# Tuning a minibinder against a Haloarcula NEW3 domain protein

The target is an alpha-galactosidase NEW3 domain-containing protein from Haloarcula, possibly just one domain of it.

Target sequence: MRTRRTVLALSAGALCLAGCGAPGGSNSGLTIEAADATAAPGETARIEVQASSIGVQTWQLADIPQSWQVTHENFEPQPTAVRESYPPELVWDPVADSVTGSLVVAVPDEASPGEYTLAVEAGTDTSDERVVSEATVTVEA

Starting binder, 67 residues: DEVYFYREDDYYYLDFYVDGRLVMEAEYRRGYPPISIFYPYGAREEYRREFRRIKRLFRRLVREALQ

Structure prediction before any mutation:
Amino acid sequence: MRTRRTVLALSAGALCLAGCGAPGGSNSGLTIEAADATAAPGETARIEVQASSIGVQTWQLADIPQSWQVTHENFEPQPTAVRESYPPELVWDPVADSVTGSLVVAVPDEASPGEYTLAVEAGTDTSDERVVSEATVTVEA
Amino acid sequence: DEVYFYREDDYYYLDFYVDGRLVMEAEYRRGYPPISIFYPYGAREEYRREFRRIKRLFRRLVREALQ
């Protein structure tokens, strides 16, 4: 029996939570939006994230080099759990009706000016459905 | 404190409990380079030293199991 013990130990699994996303005043479906951001080399870029009916959020660095640090801040409601993997994941169990927060990108001093993309992905705990929002980080001269 | 190390299929796991509550689970999938850790929100800051110690233990146990 292949186990999803990590999920079962902390969240009762995606299938057990299928009914937890009741739409009491939120969108009836899974959405995510990530806003573009701008920063100079040596500064941070703040990507504001807004999502609905979300059970898991992750991000892919795409054009952003792995040596640039990406962290998360001020997600409300707070995630119930974190998976530090590649890609990293924030987990809401049960599914959250509405979530806001920020991804913070540290732009190193030596970064070249230009546009860099980051993909923010979201899913629920009950289906293969995934939505993606791309955010552009513009590094100024 | 309790530590459980086990294998399921291609995965190795280590579960770390404090006072009967799961604090951290480490996971390694054979052939996929990074280990993954899973934890309740806030536990990493609360148990910072333990997280480091347990991650080192997990890496050692996996290395030994793969020999």

The binder's fourth strand lies along target residues 80–84. Binder Ile37, Tyr39 and, in the following loop, Tyr41 make backbone hydrogen bonds with target Glu84, Val82 and Thr80, respectively. Binder Phe38 rests on target Ala81 and Arg83, while salt bridges join binder Arg44 to target Glu84 and binder Glu8 to target Arg2.

All structures and binding effects here are a model's predictions, not measurements. Each trial changes the best binder so far, called the reference.

## Trial 1: Val3Glu, Arg7Glu, Arg21Glu

With these changes in place, predicted binding is stronger than for the starting design. All three sit in strands and have no steady target contact before or after, though the pose shifts. The added negative charge might suit the target's arginine-rich N-terminus, but no direct contact explains the gain. This variant becomes the reference.

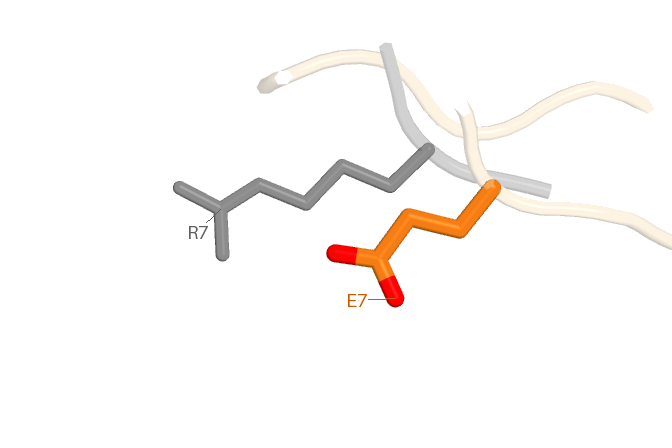
Arg7Glu, with no target residue near enough to draw; close-ups show old side chains in gray, new ones in orange and target residues in blue. Throughout, dashed lines are the polar contacts of just the one model drawn; the discussion ignores those that don't recur across predictions.

## Trial 2: Ile35Glu, Ile37Thr, Phe38Arg, Arg44Pro

This variant brings a large predicted loss of affinity, and the model cannot place it reliably. Pro44 cannot keep the salt bridge to target Glu84, and Arg38 puts a positive charge where a ring lay against target Arg83. Either could hurt, as could the changes at 35 and 37, both previously beside target Glu84.

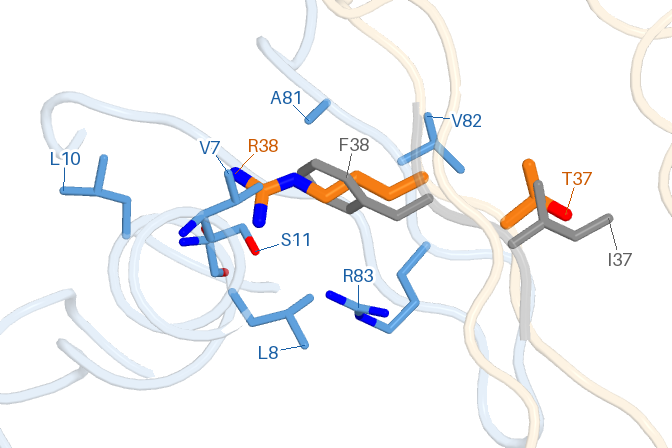
Phe38Arg and Ile37Thr laid onto the earlier pose, with target Ala81, Val82 and Arg83.

## Trial 3: Leu22Phe, Glu27Ile, Phe38Trp, Tyr41Val

This binder is predicted to bind far less tightly than the reference. No dependable pose emerges. Tyr41 lay across target Gln78, Pro79, Thr80 and Val82, a surface valine is probably too short to cover. Trp38 also adds bulk at the interface, while positions 22 and 27 had little or no contact.

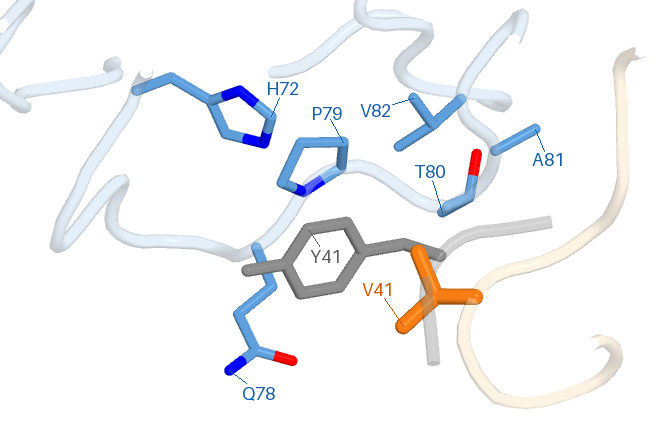
Tyr41Val, with target Gln78, Pro79, Thr80 and Val82.

## Trial 4: Tyr11Trp, Val62Leu

These changes probably leave the binder holding the target more tightly. Tyr11, in the second strand, had no steady contact, whereas Trp11 hydrogen-bonds to the backbone of target Met1, plausibly through its indole NH. Helix position 62 stays off the interface but could contribute indirectly. The pose shifts, and binder Ser36 loses its hydrogen bond to target Arg83. Both changes carry forward.

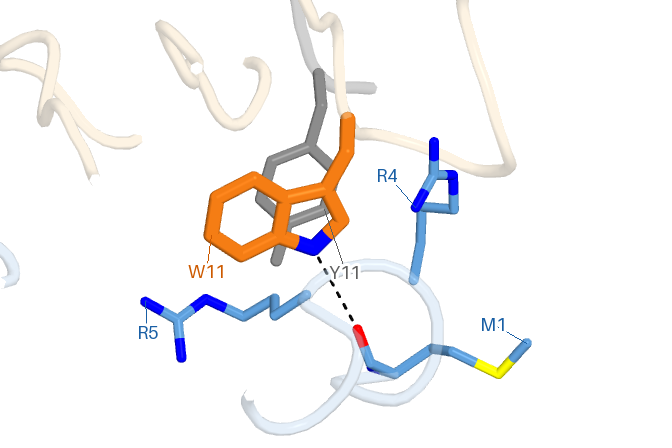
Tyr11Trp, with target Met1, Arg4 and Arg5.

## Trial 5: Phe38Leu, Ile54Phe

Following these changes, modelled binding is weaker. Leu38 keeps target Arg83 but trades Ala81 for Leu8, and helix position 54 makes no steady contact either way. In the shifted pose, binder Ile37 stops packing against target Glu84, and binder Tyr41 against target Thr80. A flat ring may seat this strand better than leucine does.

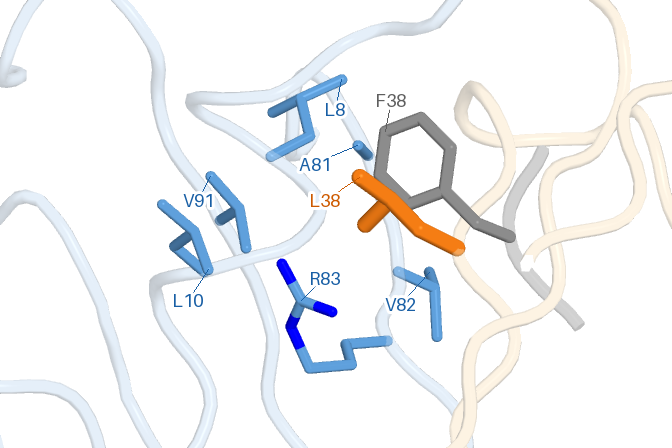
Phe38Leu, with target Leu8, Ala81 and Arg83.

## Trial 6: Glu8Asp, Tyr39Trp, Tyr41Leu

One would expect this variant to bind far more weakly than the reference. Its placement is uncertain. Glu8 has no steady contact in this reference, so suspicion falls on the tyrosines. Tyr39 packed against target Val82 and Glu84 and hydrogen-bonded to the latter; tryptophan is bulkier and lacks the hydroxyl. Leu41 removes the neighboring ring.

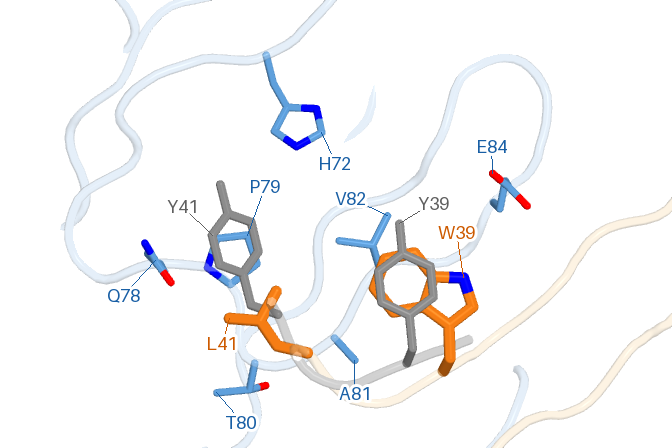
Tyr41Leu and Tyr39Trp, with target Gln78, Pro79, Val82 and Glu84.

## Trial 7: Leu22Ala, Tyr39Phe, Tyr41Met

With these changes, computed binding is much weaker, and no convincing complex forms. Phe39 keeps the ring but drops the hydroxyl that likely bonds to target Glu84, while Met41 swaps a rigid surface for a flexible chain. Leu22 had no steady target contact, though shrinking it could loosen the binder's fold.

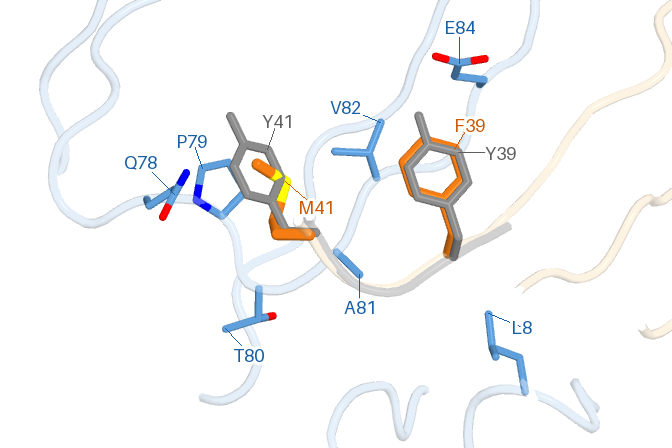
Tyr41Met and Tyr39Phe, with target Pro79, Thr80, Val82 and Glu84.

## Trial 8: Ile37Leu, Phe38Ile

This pair gives a steep drop in predicted affinity. Leu37 keeps the backbone hydrogen bond to target Glu84 but no longer packs against it. Ile38 reaches target Arg83 but not Ala81, and binder Tyr41 loses its packing against target Thr80. Staying hydrophobic is apparently not enough here; shape matters too.

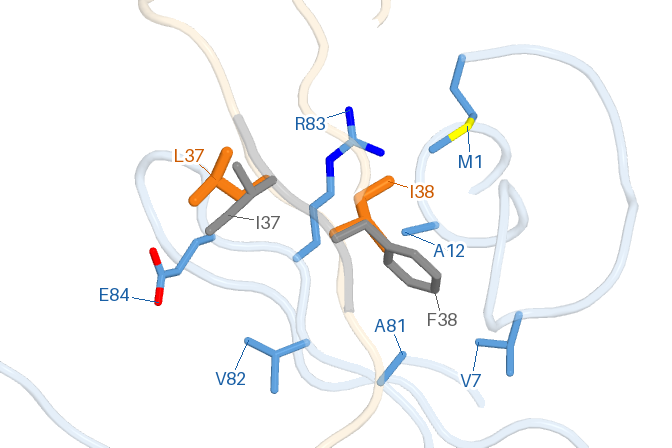
Phe38Ile and Ile37Leu, with target Ala81, Arg83 and Glu84.

## Trial 9: Trp11Gln, Tyr13Gln, Tyr41Leu

The model has this variant binding far less tightly, with no trustworthy pose. Trp11 bonded to target Met1, Tyr13 lay against target Arg4, and Tyr41 covered the patch around target Pro79. Removing rings from both regions probably strips away too much packing surface.

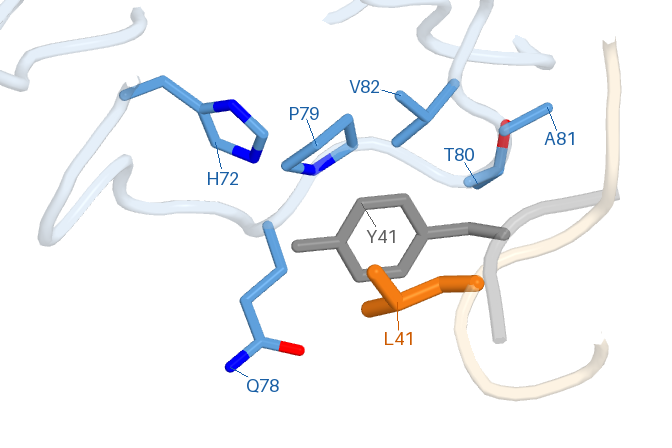
Tyr41Leu, with target Gln78, Pro79, Thr80 and Val82.

## Trial 10: Phe16Tyr, Phe38Tyr

These changes probably leave binding about as tight as before. Tyr38 preserves the ring's contacts with target Ala81 and Arg83 and adds Arg2 as the pose shifts. Position 16, in the second strand, remains off the interface. The hydroxyls seem tolerated, but the reference stays as it is.

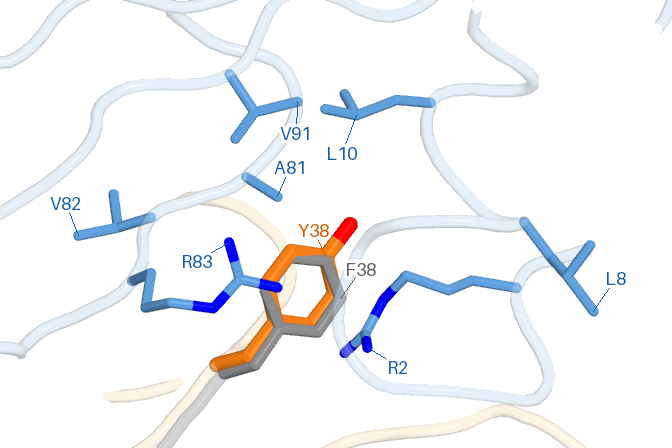
Phe38Tyr, with target Arg2, Ala81 and Arg83.

## Trial 11: Leu22Asn, Tyr41Ile

Following these changes, predicted binding is far weaker. Ile41 keeps the backbone hydrogen bond to target Thr80 and packs against Gln78 and Thr80, but loses Pro79 and Val82. Binder Phe38 picks up target Val82, apparently without compensating. This suggests that position 41 needs the ring's reach, although Asn22, which has no steady target contact, could also unsettle the fold.

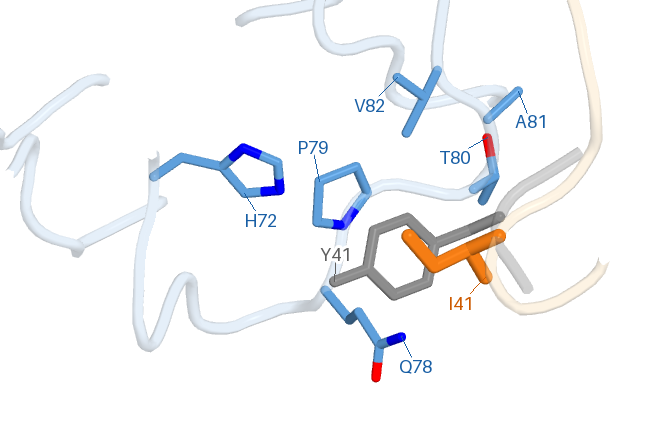
Tyr41Ile, with target Gln78, Pro79, Thr80 and Val82.

## Trial 12: Phe16Tyr, Met24Phe, Ile37Met, Phe38Tyr

One would expect this variant to bind more tightly than the reference. Tyr38 touches target Met1 as well as Ala81 and Arg83. Met37 keeps only the backbone bond to target Glu84, and positions 16 and 24 have no steady contact. As the pose shifts, binder Trp11 gains target Leu8 and binder Pro34 gains target Tyr86, while binder Tyr41 stops packing against target Thr80.

The two tyrosines alone made little difference in trial 10, so adding Met24Phe, Ile37Met or both tips the balance, perhaps by reseating the binder. All four changes carry forward.

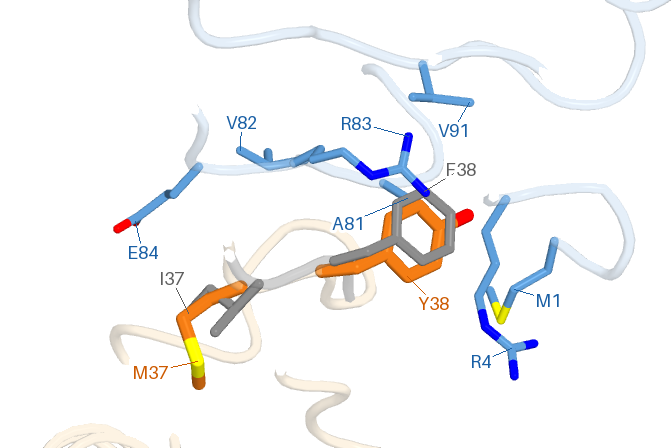
Phe38Tyr and Ile37Met, with target Met1, Ala81, Arg83 and Glu84.

## Trial 13: Glu8Gln, Ile35Gly, Pro40Lys

With these changes in place, modelled binding is much weaker. Glu8 now pairs with target Arg5 in the reference, and neutral Gln8 loses that salt bridge. Positions 35 and 40 only grazed the target, but adding glycine and removing proline may loosen the backbone. The shifted pose restores binder Tyr41's packing on target Thr80, yet separates binder Trp11, Glu25 and Pro34 from target Leu8, Arg4 and Tyr86, respectively.

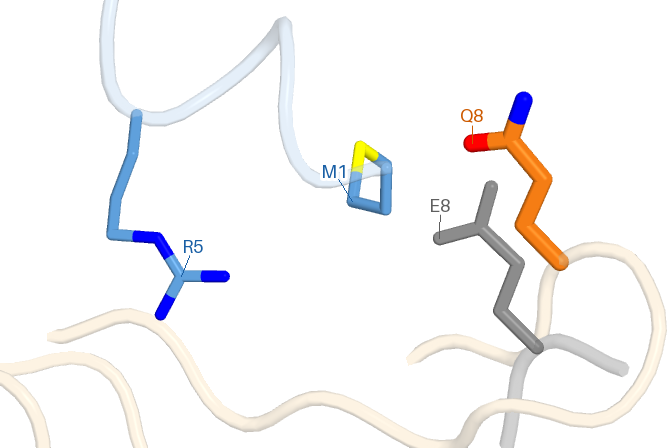
Glu8Gln, with target Met1 and Arg5.

## Trial 14: Glu8Tyr, Asp15Ser, Glu27Ile, Phe51Tyr

The predicted result is a large loss of affinity. Tyr8 touches target Ala12 instead of pairing with Arg5, Ile27 loses the salt bridge to target Arg83, and Ser15 gives up a faint contact with target Arg4. In the helix, Tyr51 loses its predecessor's packing against target Glu84.

The pose shifts, breaking the same Trp11, Glu25 and Pro34 contacts as in trial 13. Binder Glu2 and Glu3 form new salt bridges with target Arg5 and Arg4, which seem a poor substitute.

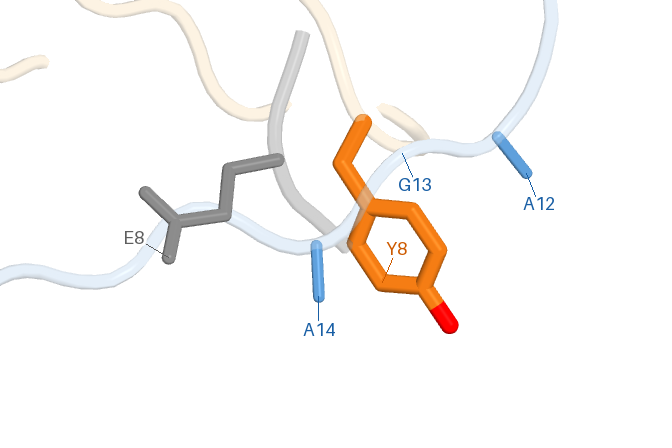
Glu8Tyr, with the old binder laid onto the new pose beside target Ala12, Gly13 and Ala14.

## Trial 15: Trp11Tyr, Ser36Glu, Met37Ile, Tyr38Arg

This variant is computed to bind less tightly than the reference. Tyr11 loses the tryptophan's packing against target Arg5 and Leu8. Arg38 retains only target Arg83, bringing like charges together. Glu36 touches target Arg83 where serine touched Ser85, and Ile37 keeps its backbone bond. Binder Glu8, Glu25 and Glu27 all lose their salt bridges.

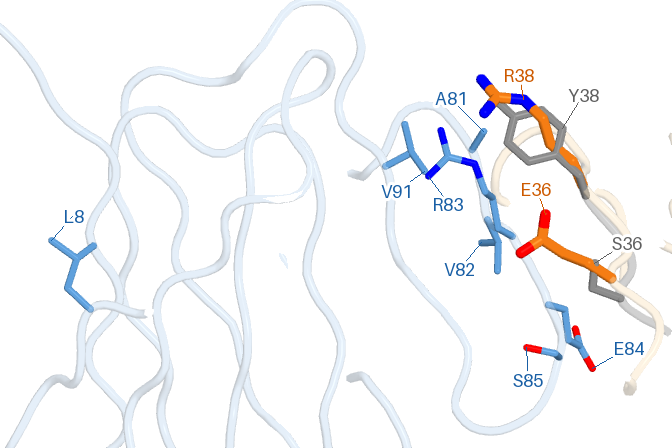
Tyr38Arg and Ser36Glu, with target Ala81, Arg83 and Ser85.

## Trial 16: Trp11Tyr, Met37Ile, Tyr38Arg

These changes probably leave binding far weaker than for the reference. Again Tyr11 loses contact, Ile37 keeps its backbone bond, Arg38 touches only target Arg83, and the salt bridges from binder Glu8 and Glu25 disappear. Trial 15 differs only by Ser36Glu and suffers less, so Glu36 appears to soften the damage, perhaps by offsetting the positive charge around Arg38.

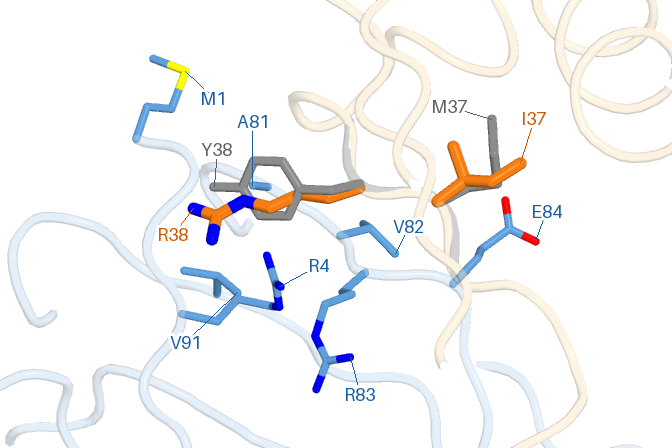
Tyr38Arg and Met37Ile, with target Ala81, Arg83 and Glu84.

## Trial 17: Glu8Ala, Glu27Pro, Tyr39Gln, Arg44Ala

Following these changes, predicted binding falls sharply, and the model settles on no reliable pose. The replacements at 8, 27 and 44 cannot form the salt bridges to target Arg5, Arg83 and Glu84. Gln39 removes the ring over target Val82, and proline may distort the third strand. The blame cannot be divided.

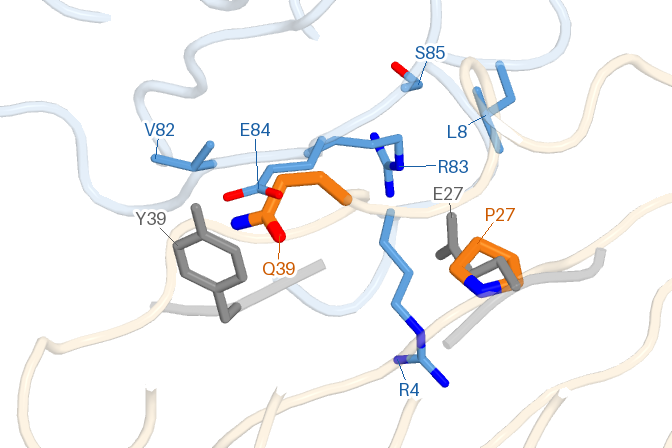
Tyr39Gln and Glu27Pro laid onto the earlier pose, with target Val82, Arg83 and Glu84.

## The final design and what this target wants

The best design comes from trial 12 and combines the changes of trials 1, 4 and 12. It is predicted to bind far better than the start, with a confidently modelled interface.

Final sequence: DEEYFYEEDDWYYLDYYVDGELVFEAEYRRGYPPISMYYPYGAREEYRREFRRIKRLFRRLLREALQ

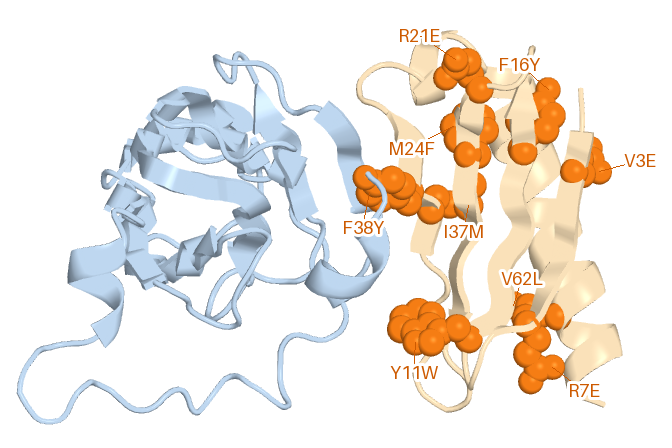
The final complex, with the target pale blue, the binder pale orange and side chains that differ from the start as orange spheres.

The predictions favor backbone pairing of binder positions 37, 39 and 41 with target Glu84, Val82 and Thr80, backed by aromatic side chains. That means phenylalanine or tyrosine at 38, over target Ala81 and Arg83, and tyrosine at 39 and 41. Every variant replacing Tyr39 or Tyr41 fares far worse, though each also carries other changes.

Around that strand, the predictions favor complementary charge: binder Glu8, Glu25 and Glu27 facing target Arg5, Arg4 and Arg83, and binder Arg44, along with Phe51, facing target Glu84. Binder Tyr6, Trp11 and Tyr13 add hydrogen bonds and packing along the target's N-terminal helix.

They argue against aliphatic residues at 38 or 41, arginine at 38, and stripping the acids that meet the target's arginines.